# Sequence variants of a nanobody against a SnoaL-like domain protein

Target, a SnoaL-like domain-containing protein from Actinomycetes: MTTETVRSDHHHHHHHHHLAITTFVSRFFRSLDVGKIDEAWAREYFTEDVRERTPIGDSEGRDAVLRHTVEALGRFARTQHMATDVVSEVTEGGAAAVVSCNALMTHVHHDGTVFTVGGHCRTELRRTPDGWRIRDTAVEVIWTQGRPPAGVGGQAE

Starting nanobody (VHH): QLQLVESGGGLVQAGGSLRLSCTASGRIALAGWFRQGPGKEREFVALIGSNDRITYYADSVKGRFTISRDNAKNTLYLQMNSLKSEDTAVYYCAATRGLYTFEDFFDYWGKGTRVTVSS

Modelled complex:
């Protein structure tokens, strides 16, 4: 096995990581809209020490992220979260990754009206024996459309 | 005005089971159960989103209690298994109509149903 052969195997491992990371991000975004959001979901997607920053608040730890997600999404009739333009950089020899994407996050109120957030997500992933997990994530709002919740950048009327 | 009415409380032996219901006068979104034991502050029990797929439980009830709902009947349920004396409390349901807010999760509360767990 030459030095070039070892380097080629290293590049193949990075391609597998990028494919796995893109798949993970896609599954995570879909999981916000479909399937169960409970303790098992939180263990599937987050490290125990995860930190999440959103326009509606910060959460530290997996249990806090789960509660925040239930409170945030459970108010709507349905939602649709889409990630696009996913860019990832594998770091720490494959033990971590930094991921960014554009996000289109649509929320349907029970009266049928729609609230949409266009945002940019920056996420740090850690590789575990059971796959990738979110360790740190932040959402920056770029634009919104439709009726926001009272007291969150909207008008109280 | 949304109204919430709890039912299904009663006296039960430790180790037993009980199912609470909360019927709403209209559509509910994020909903949950809270309880207040004798001489204690009201505490959180469980949350459920607009359907059964989104749930969250207090540590003290995980594995023993299950929250569910039937949206066709505007009804919220709490299945309580393996009951303990410390579960003795007045149980309250709470709900929102679905507007997203940072500060107030529950605008509507029931009057409660009493659960007494005897040893």
């Amino acid at each position: 096995m030459t030095t070039e052969t070892v380097r080629s195997d290293h590049h193949h491992h990075h391609h597998h990581h990028h494919l796995a990371i893109t798949t993970f991000v896609s599954r995570f975004f879909r999981s916000l809209d479909v399937g169960k959001i409970d303790e098992a979901w939180a263990r599937e997607y987050f490290t125990e020490d995860v930190r999440e920053r959103t326009p509606i608040g910060d959460s530290e730890g997996r249990d806090a992220v789960l509660r925040h997600t239930v409170e945030a999404l459970g108010r709507f009739a349905r939602t649709q979260h889409m990630a696009t333009d996913v860019v990832s950089e594998v770091t720490e020899g494959g033990a971590a990754a930094v991921v960014s994407c554009n996000a289109l996050m649509t929320h349907v109120h029970h009266d049928g009206t729609v609230f949409t957030v266009g945002g940019h997500c920056r996420t740090e992933l850690r590789r575990t024996p059971d796959g990738w997990r979110i360790r740190d994530t932040a959402v920056e709002v770029i634009w919104t459309q439709g009726r926001p919740p009272a007291g969150v950048g909207g008008q109280a009327e | 005005q949304l109204q919430l009415v709890e039912s299904g409380g009663g006296l039960v032996q430790a180790g037993g089971s009980l199912r609470l219901s909360c019927t709403a006068s209209g559509r509910i979104a994020l909903a949950g159960w809270f309880r207040q034991g004798p001489g204690k502050e009201r505490e959180f029990v469980a949350l459920i989103g607009s359907n059964d797929r989104i749930t969250y439980y207090a540590d003290s009830v995980k594995g023993r209690f299950t929250i569910s709902r039937d949206n066709a009947k505007n009804t919220l349920y709490l299945q309580m298994n393996s009951l303990k004396s410390e579960d003795t409390a007045v149980y309250y349901c709470a709900a929102t109509r679905g507007l997203y807010t940072f500060e107030d999760f529950f605008d509507y509360w029931g009057k409660g149903t009493r659960v007494t767990v005897s040893s």

The site centres on the target's helix from Asp63 to Gly74 and the adjoining Arg75, flanked by the Leu32 to Glu39 segment and a loop bearing His110. In the starting design, the binder's first complementarity-determining region (CDR1) lies against target Arg75 and His110. CDR2 and nearby framework residues span the helix and the segment around target Ile37, while CDR3 reaches target Glu71 and Arg75.

All structures and binding effects described here come from computation rather than measurement. Residues are numbered sequentially along each chain, not by an antibody scheme. Each round is compared with the reference, the best design up to that point.

## 1. Ser50 to Lys

Swapping binder Ser50 to Lys, in CDR2, is predicted to weaken binding, and the starting design remains the reference. Serine sits at the end of the target helix, hydrogen bonding to the backbone of Gly74 and Phe76 and to His110. The lysine variant cannot be placed reliably, but a long, charged side chain is probably ill suited to these short-range bonds.

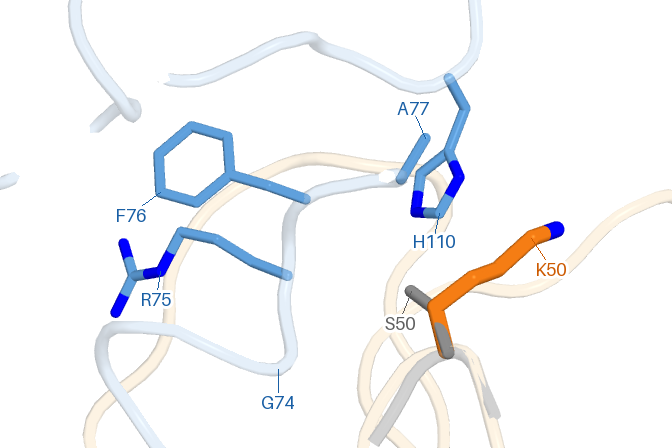
Binder Ser50 (gray) to Lys (orange), with target residues including Gly74, Phe76 and His110 in blue. Each close-up shows one of several predicted models, with close polar atoms joined by dashes; some don't hold up in repeat predictions, and the text doesn't count them.

## 2. Gly98 to Tyr

The variant with Gly98 to Tyr in CDR3 ranks lower and is set aside. Glycine only grazes target Arg75 and His109. No dependable binding geometry emerges with tyrosine, so the cause is uncertain: the loop may lack room for a ring or may need glycine's flexibility.

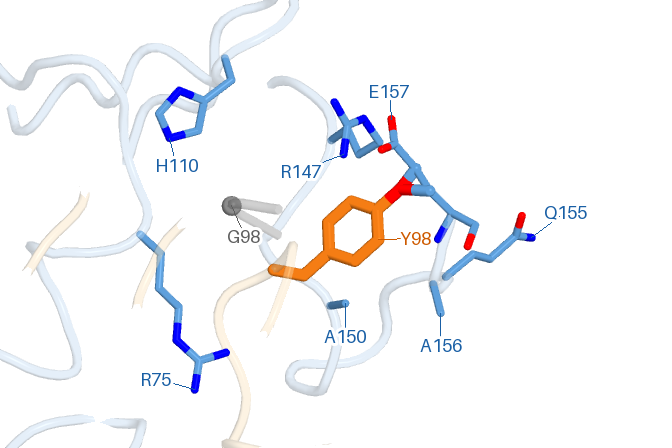
Binder Gly98 to Tyr, with target Arg75, His110, Arg147 and Ala150.

## 3. Asp52 to Asn and Tyr100 to Ala

Together, Asp52 to Asn in CDR2 and Tyr100 to Ala in CDR3 are predicted to boost binding, and both enter the reference. Previously, Asp52 makes only glancing contact with target Lys36, as does Tyr100 with target Arg75 and Pro149. Now Asn52 forms a backbone hydrogen bond to Lys36 and Ala100 forms one to Arg75, while binder Arg53 gains packing against target Ile37. The loops may settle closer to the target, although neither swap can be credited alone.

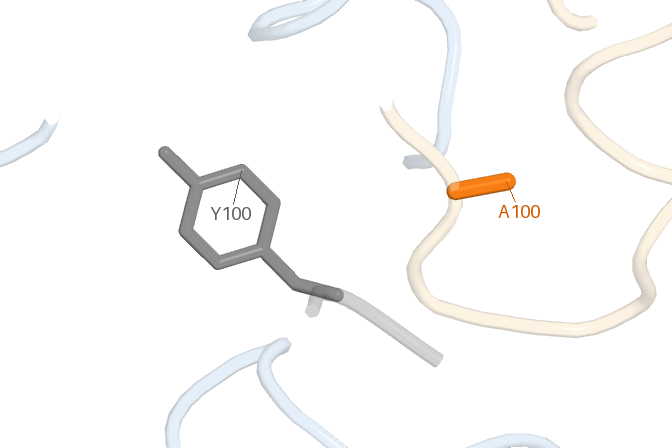
Binder Tyr100 to Ala, with the old binder overlaid on the new pose and no target residue near enough to draw.

## 4. Arg53 to Val

With Arg53 to Val in CDR2, the nanobody is predicted to bind far more weakly, so arginine stays. Arg53 lies along target Asp33, Val34, Gly35 and Ile37, hydrogen bonds to the backbone of Ser31, Leu32 and Gly35, and pairs its main chain with that of Ile37. Exposed carbonyls at a helix end are good partners for a guanidinium group. The valine variant has no trustworthy pose, but its short, nonpolar side chain could not supply such bonds.

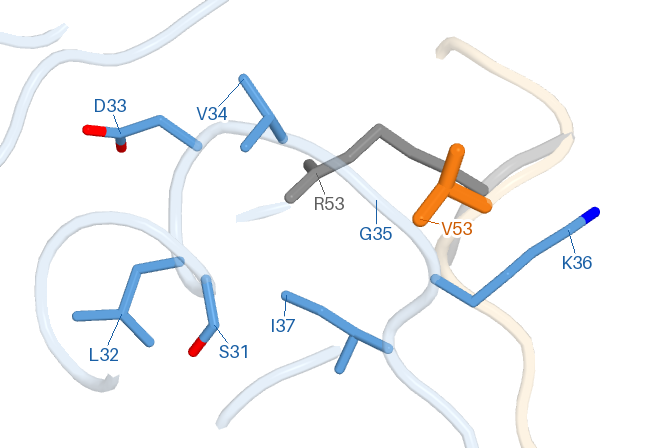
Binder Arg53 to Val, overlaid on the earlier pose beside target Ser31 through Ile37.

## 5. Phe102 to Pro

Phe102 to Pro, in CDR3, is superior by the score and joins the reference. The phenylalanine merely brushes target Glu71, proline makes no consistent contact, and binder Arg53 loses its packing on target Ile37. These contacts do not explain the gain; proline may favor a useful loop shape.

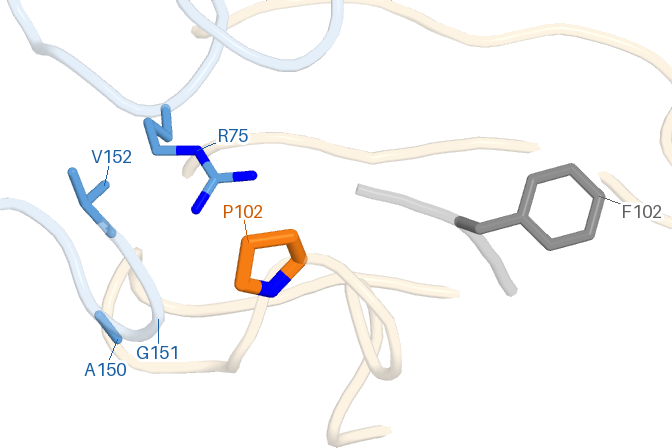
Binder Phe102 to Pro, with the old binder overlaid on the new pose near target Arg75 and Ala150 through Val152.

## 6. Ser50 to Thr and Pro102 to Trp

Combining Ser50 to Thr with Pro102 to Trp is predicted to diminish binding, and neither is kept. Thr50 retains the main-chain pairing with target Gly74 and the bond to Phe76, but loses serine's further bond to Gly74 and only rests against His110. Trp102 gains contact with target Ile56, Ala72, Arg75 and Pro149. The added packing may fail to repay the lost hydrogen bonds or the loss of proline, but the swaps cannot be separated.

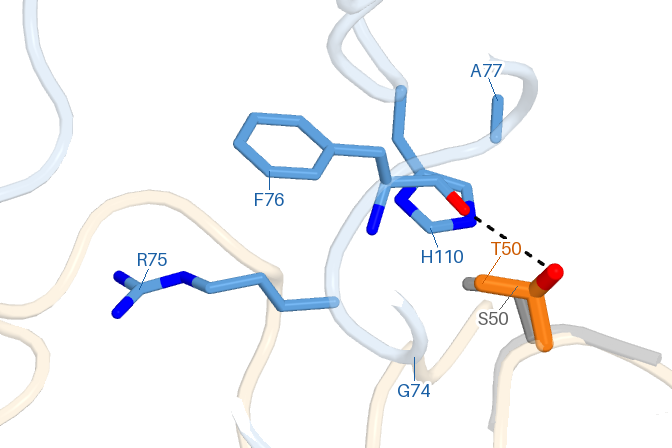
Binder Ser50 to Thr, with target Gly74 through Ala77 and His110.

## 7. Ser50 to Asn

On its own, Ser50 to Asn ranks lower than the reference, which keeps serine. Asparagine preserves the main-chain bond to target Gly74 and reaches the backbone of Ala77, but gives up serine's other hydrogen bonds. Binder Ile54 also loses contact with target Leu73. Polarity alone seems insufficient here, with the short reach of the hydroxyl probably important.

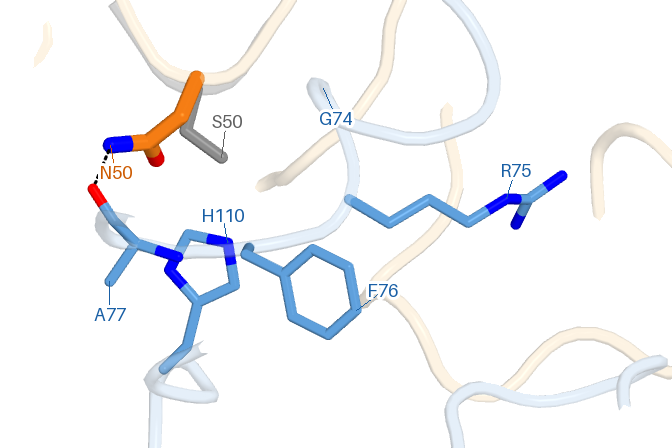
Binder Ser50 to Asn, beside target Gly74, Phe76, Ala77 and His110.

## 8. Thr96 to Asp

Thr96 to Asp, near the start of CDR3, is predicted to strengthen binding and is carried forward. Threonine has no lasting contact with the target, whereas aspartate forms a salt bridge with target Arg75. The gain probably comes from giving this arginine a complementary charge without sacrificing an existing interaction.

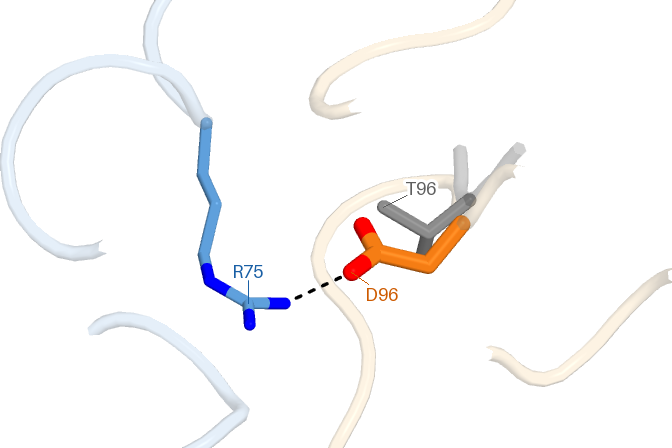
Binder Thr96 to Asp, with target Arg75.

## 9. Arg53 to Asn and Tyr56 to Gln

The pairing of Arg53 to Asn with Tyr56 to Gln is inferior by the score and is dropped. Tyr56, on the strand leaving CDR2, hydrogen bonds to target Asp63 and lays its ring against Leu66, Arg67 and Val70. The variant adopts a different pose, in which Asn53 has no regular partner and Gln56 bonds to target Thr144 and the Gly146 backbone. Removing both large side chains probably undermines the original arrangement, though their separate shares are unknown.

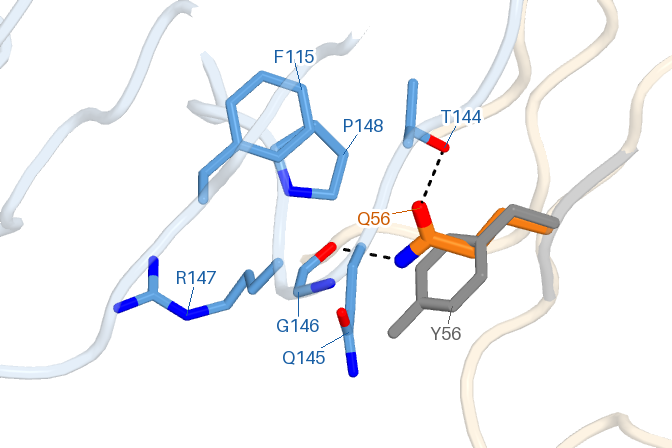
Binder Tyr56 to Gln, with the old binder overlaid on the new pose near target Phe115 and Thr144 through Pro148.

## 10. Thr55 to Leu

Changing Thr55 to Leu, at the end of CDR2, gives a design that ranks far lower and is not retained. Threonine pairs with target Ile37, backbone to backbone. With leucine the nanobody docks differently, and the new residue meets target Val141 and Trp143 and makes a backbone hydrogen bond to Thr144. Leucine could in principle keep the original bond, so that contact alone does not explain the preference for threonine.

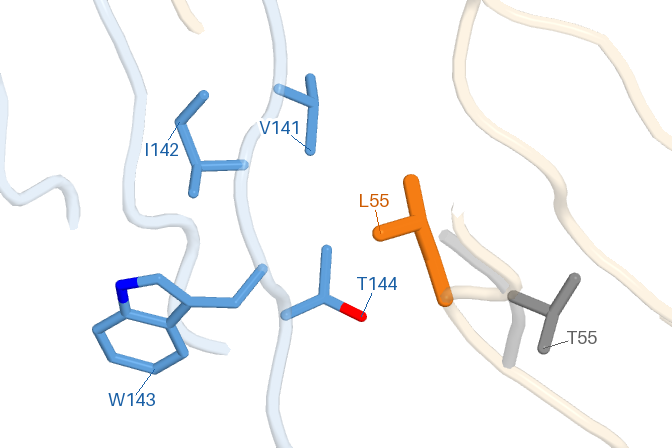
Binder Thr55 to Leu, with the old binder overlaid on the new pose beside target Val141 through Thr144.

## 11. Leu47 to Glu

Leu47 to Glu, in the framework just before CDR2, is predicted to weaken binding, leaving the reference unchanged. Leucine rests on Val70 and Glu71 of the target helix. Glutamate keeps these contacts and adds a salt bridge to target Arg67, but brings its charge close to Glu71. Repulsion, together with the cost of burying a carboxylate against valine, plausibly outweighs the new bridge.

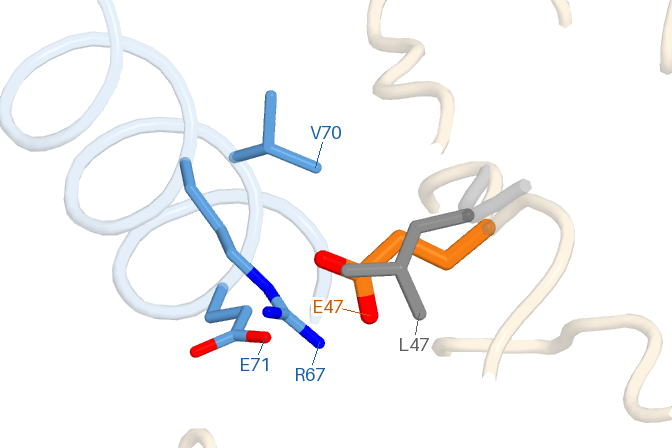
Binder Leu47 to Glu, with target Arg67, Val70 and Glu71.

## 12. Phe105 to Gly

The design with Phe105 to Gly in CDR3 is predicted to bind more tightly and becomes the reference. Although Phe105 lies against target Glu71 and Arg75 in the starting design, it has no stable contact by this stage. Glycine only skims Arg75. The contacts offer little explanation, though removing an unused ring may help CDR3 settle.

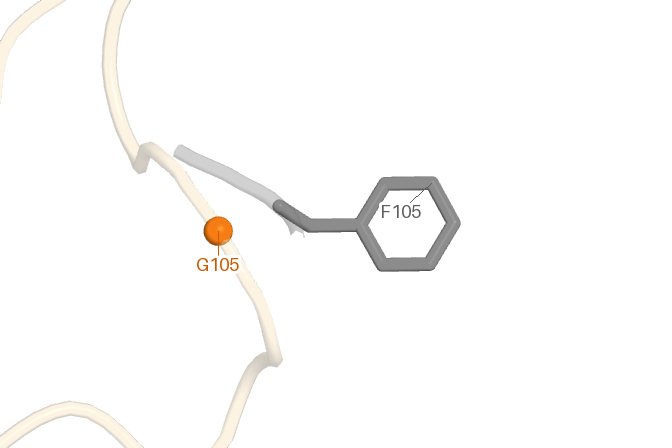
Binder Phe105 to Gly, with no target residue close enough to show.

## 13. Arg53 to Val

Applied to the current reference, Arg53 to Val is far inferior by the score and is again discarded. Valine keeps the main-chain pairing with target Ile37 and touches Gly35 and Lys36, but arginine's hydrogen bonds to the backbone of Leu32 through Gly35 vanish. Binder Ile54 also leaves target Leu73, and new CDR3 contacts with target His109, His110 and Arg147 do not compensate. Taken with round 4, this suggests that the arginine side chain is a principal anchor.

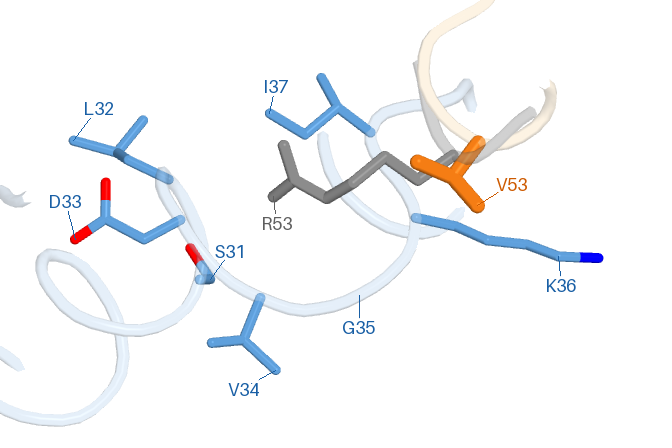
Binder Arg53 to Val, with target Ser31 through Ile37.

## 14. Ser50 to Leu

Ser50 to Leu is predicted to diminish binding, so serine remains. Leucine holds the main-chain bond to target Gly74 and leans on Phe76 and Ala77, but cannot replace the hydroxyl's hydrogen bonds. Binder Arg27 also loses its bond to the target His110 backbone. As the other variants at this position suggest, a small polar group seems to fit better than added bulk.

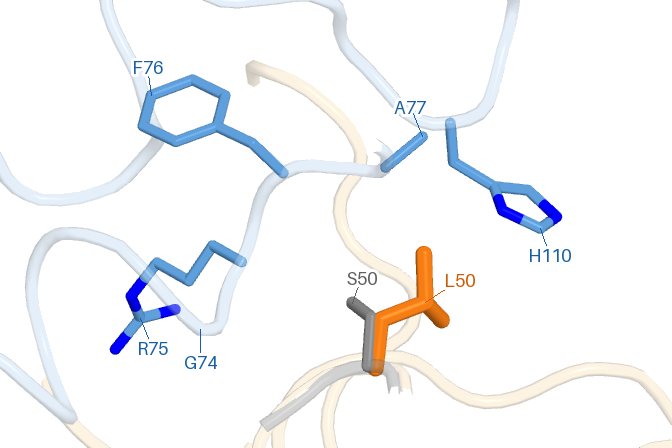
Binder Ser50 to Leu, next to target Gly74 through Ala77 and His110.

## 15. Arg97 to Trp

In CDR3, the Arg97 to Trp swap ranks lower and is left out. Arginine has only marginal contact with target His110, while tryptophan presses against target Glu71 and Arg75. The extra contact does not account for the decline. One possibility is that a large hydrophobic ring suits this charged patch poorly.

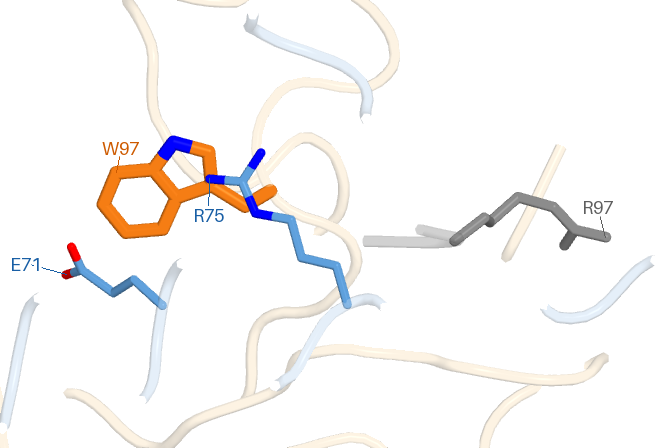
Binder Arg97 to Trp, with the old binder overlaid on the new pose near target Glu71 and Arg75.

## 16. Gly49 to Asn

Gly49 to Asn, in CDR2, is predicted to weaken binding greatly, and the reference stands. Glycine lies just within reach of target Gly74, and asparagine sits directly against it. CDR1 contacts are disturbed: binder Arg27 loses its bond to target His110, binder Ala29 shifts from target Arg75 to His110, and binder Leu30 leaves target Glu71. Despite gains at binder Asn52 and Ala100, the new side chain probably acts as a wedge at the helix end.

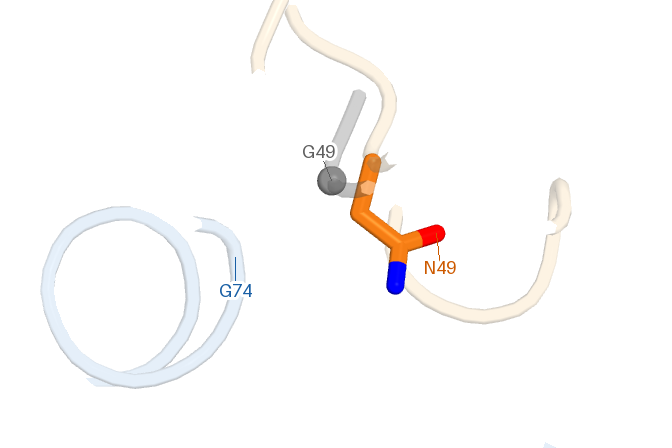
Binder Gly49 to Asn, with target Gly74.

## 17. Thr101 to Gly

With Thr101 to Gly in CDR3, the design ranks about the same, and the reference keeps threonine. Packing against target Ala150 dwindles to a light touch, and binder Arg27 loses its hydrogen bond to the target His110 backbone. Neither interaction appears decisive in this setting.

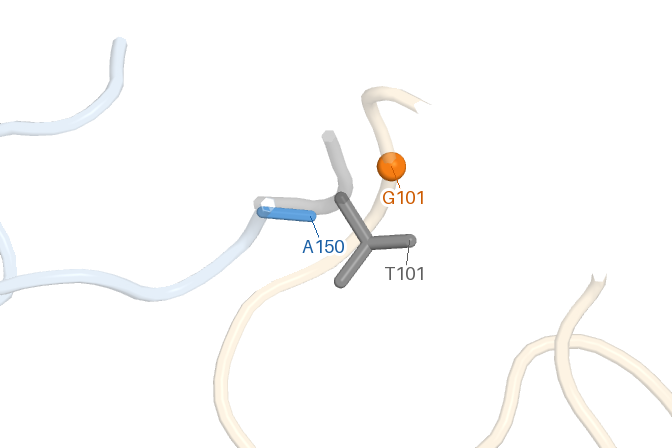
Binder Thr101 to Gly, with target Ala150.

## Final design and what the target favors

The best design overall is the reference established in round 12. It carries Asp52 to Asn, Thr96 to Asp, Tyr100 to Ala, Phe102 to Pro and Phe105 to Gly, ranks far higher than the start, and has a confidently predicted interface.

Final sequence: QLQLVESGGGLVQAGGSLRLSCTASGRIALAGWFRQGPGKEREFVALIGSNNRITYYADSVKGRFTISRDNAKNTLYLQMNSLKSEDTAVYYCAADRGLATPEDGFDYWGKGTRVTVSS

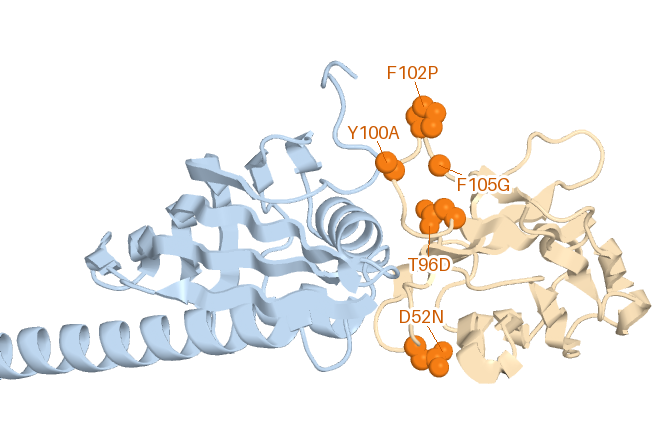
The final complex, with the target in pale blue, the binder in pale orange and side chains that differ from the start as orange spheres.

The predictions favor an interface carried by CDR2 and its neighbors. Binder position 53 calls for arginine, whose long side chain bonds to the target backbone from Leu32 to Gly35. Position 50 favors serine's small hydroxyl beside target Gly74, Phe76 and His110, with glycine at position 49 leaving room for the helix end. Binder Leu47, Ile54 and Tyr56 provide hydrophobic and aromatic cover around target Val70, although Ile54 is never varied and Tyr56 changes only in a pair. Threonine is preferred to leucine at binder position 55, which pairs with target Ile37. Binder Lys62, also unvaried, forms salt bridges with target Glu39 and Asp63.

In CDR3, the predictions favor aspartate at position 96, opposite target Arg75, and compact residues in place of loosely engaged aromatics: proline at 102, glycine at 105, and alanine at 100, the last supported only together with Asn52. They disfavor larger side chains at binder positions 49 and 50, a short one at 53, large rings at 97 and 98, and a negative charge at 47 beside target Glu71.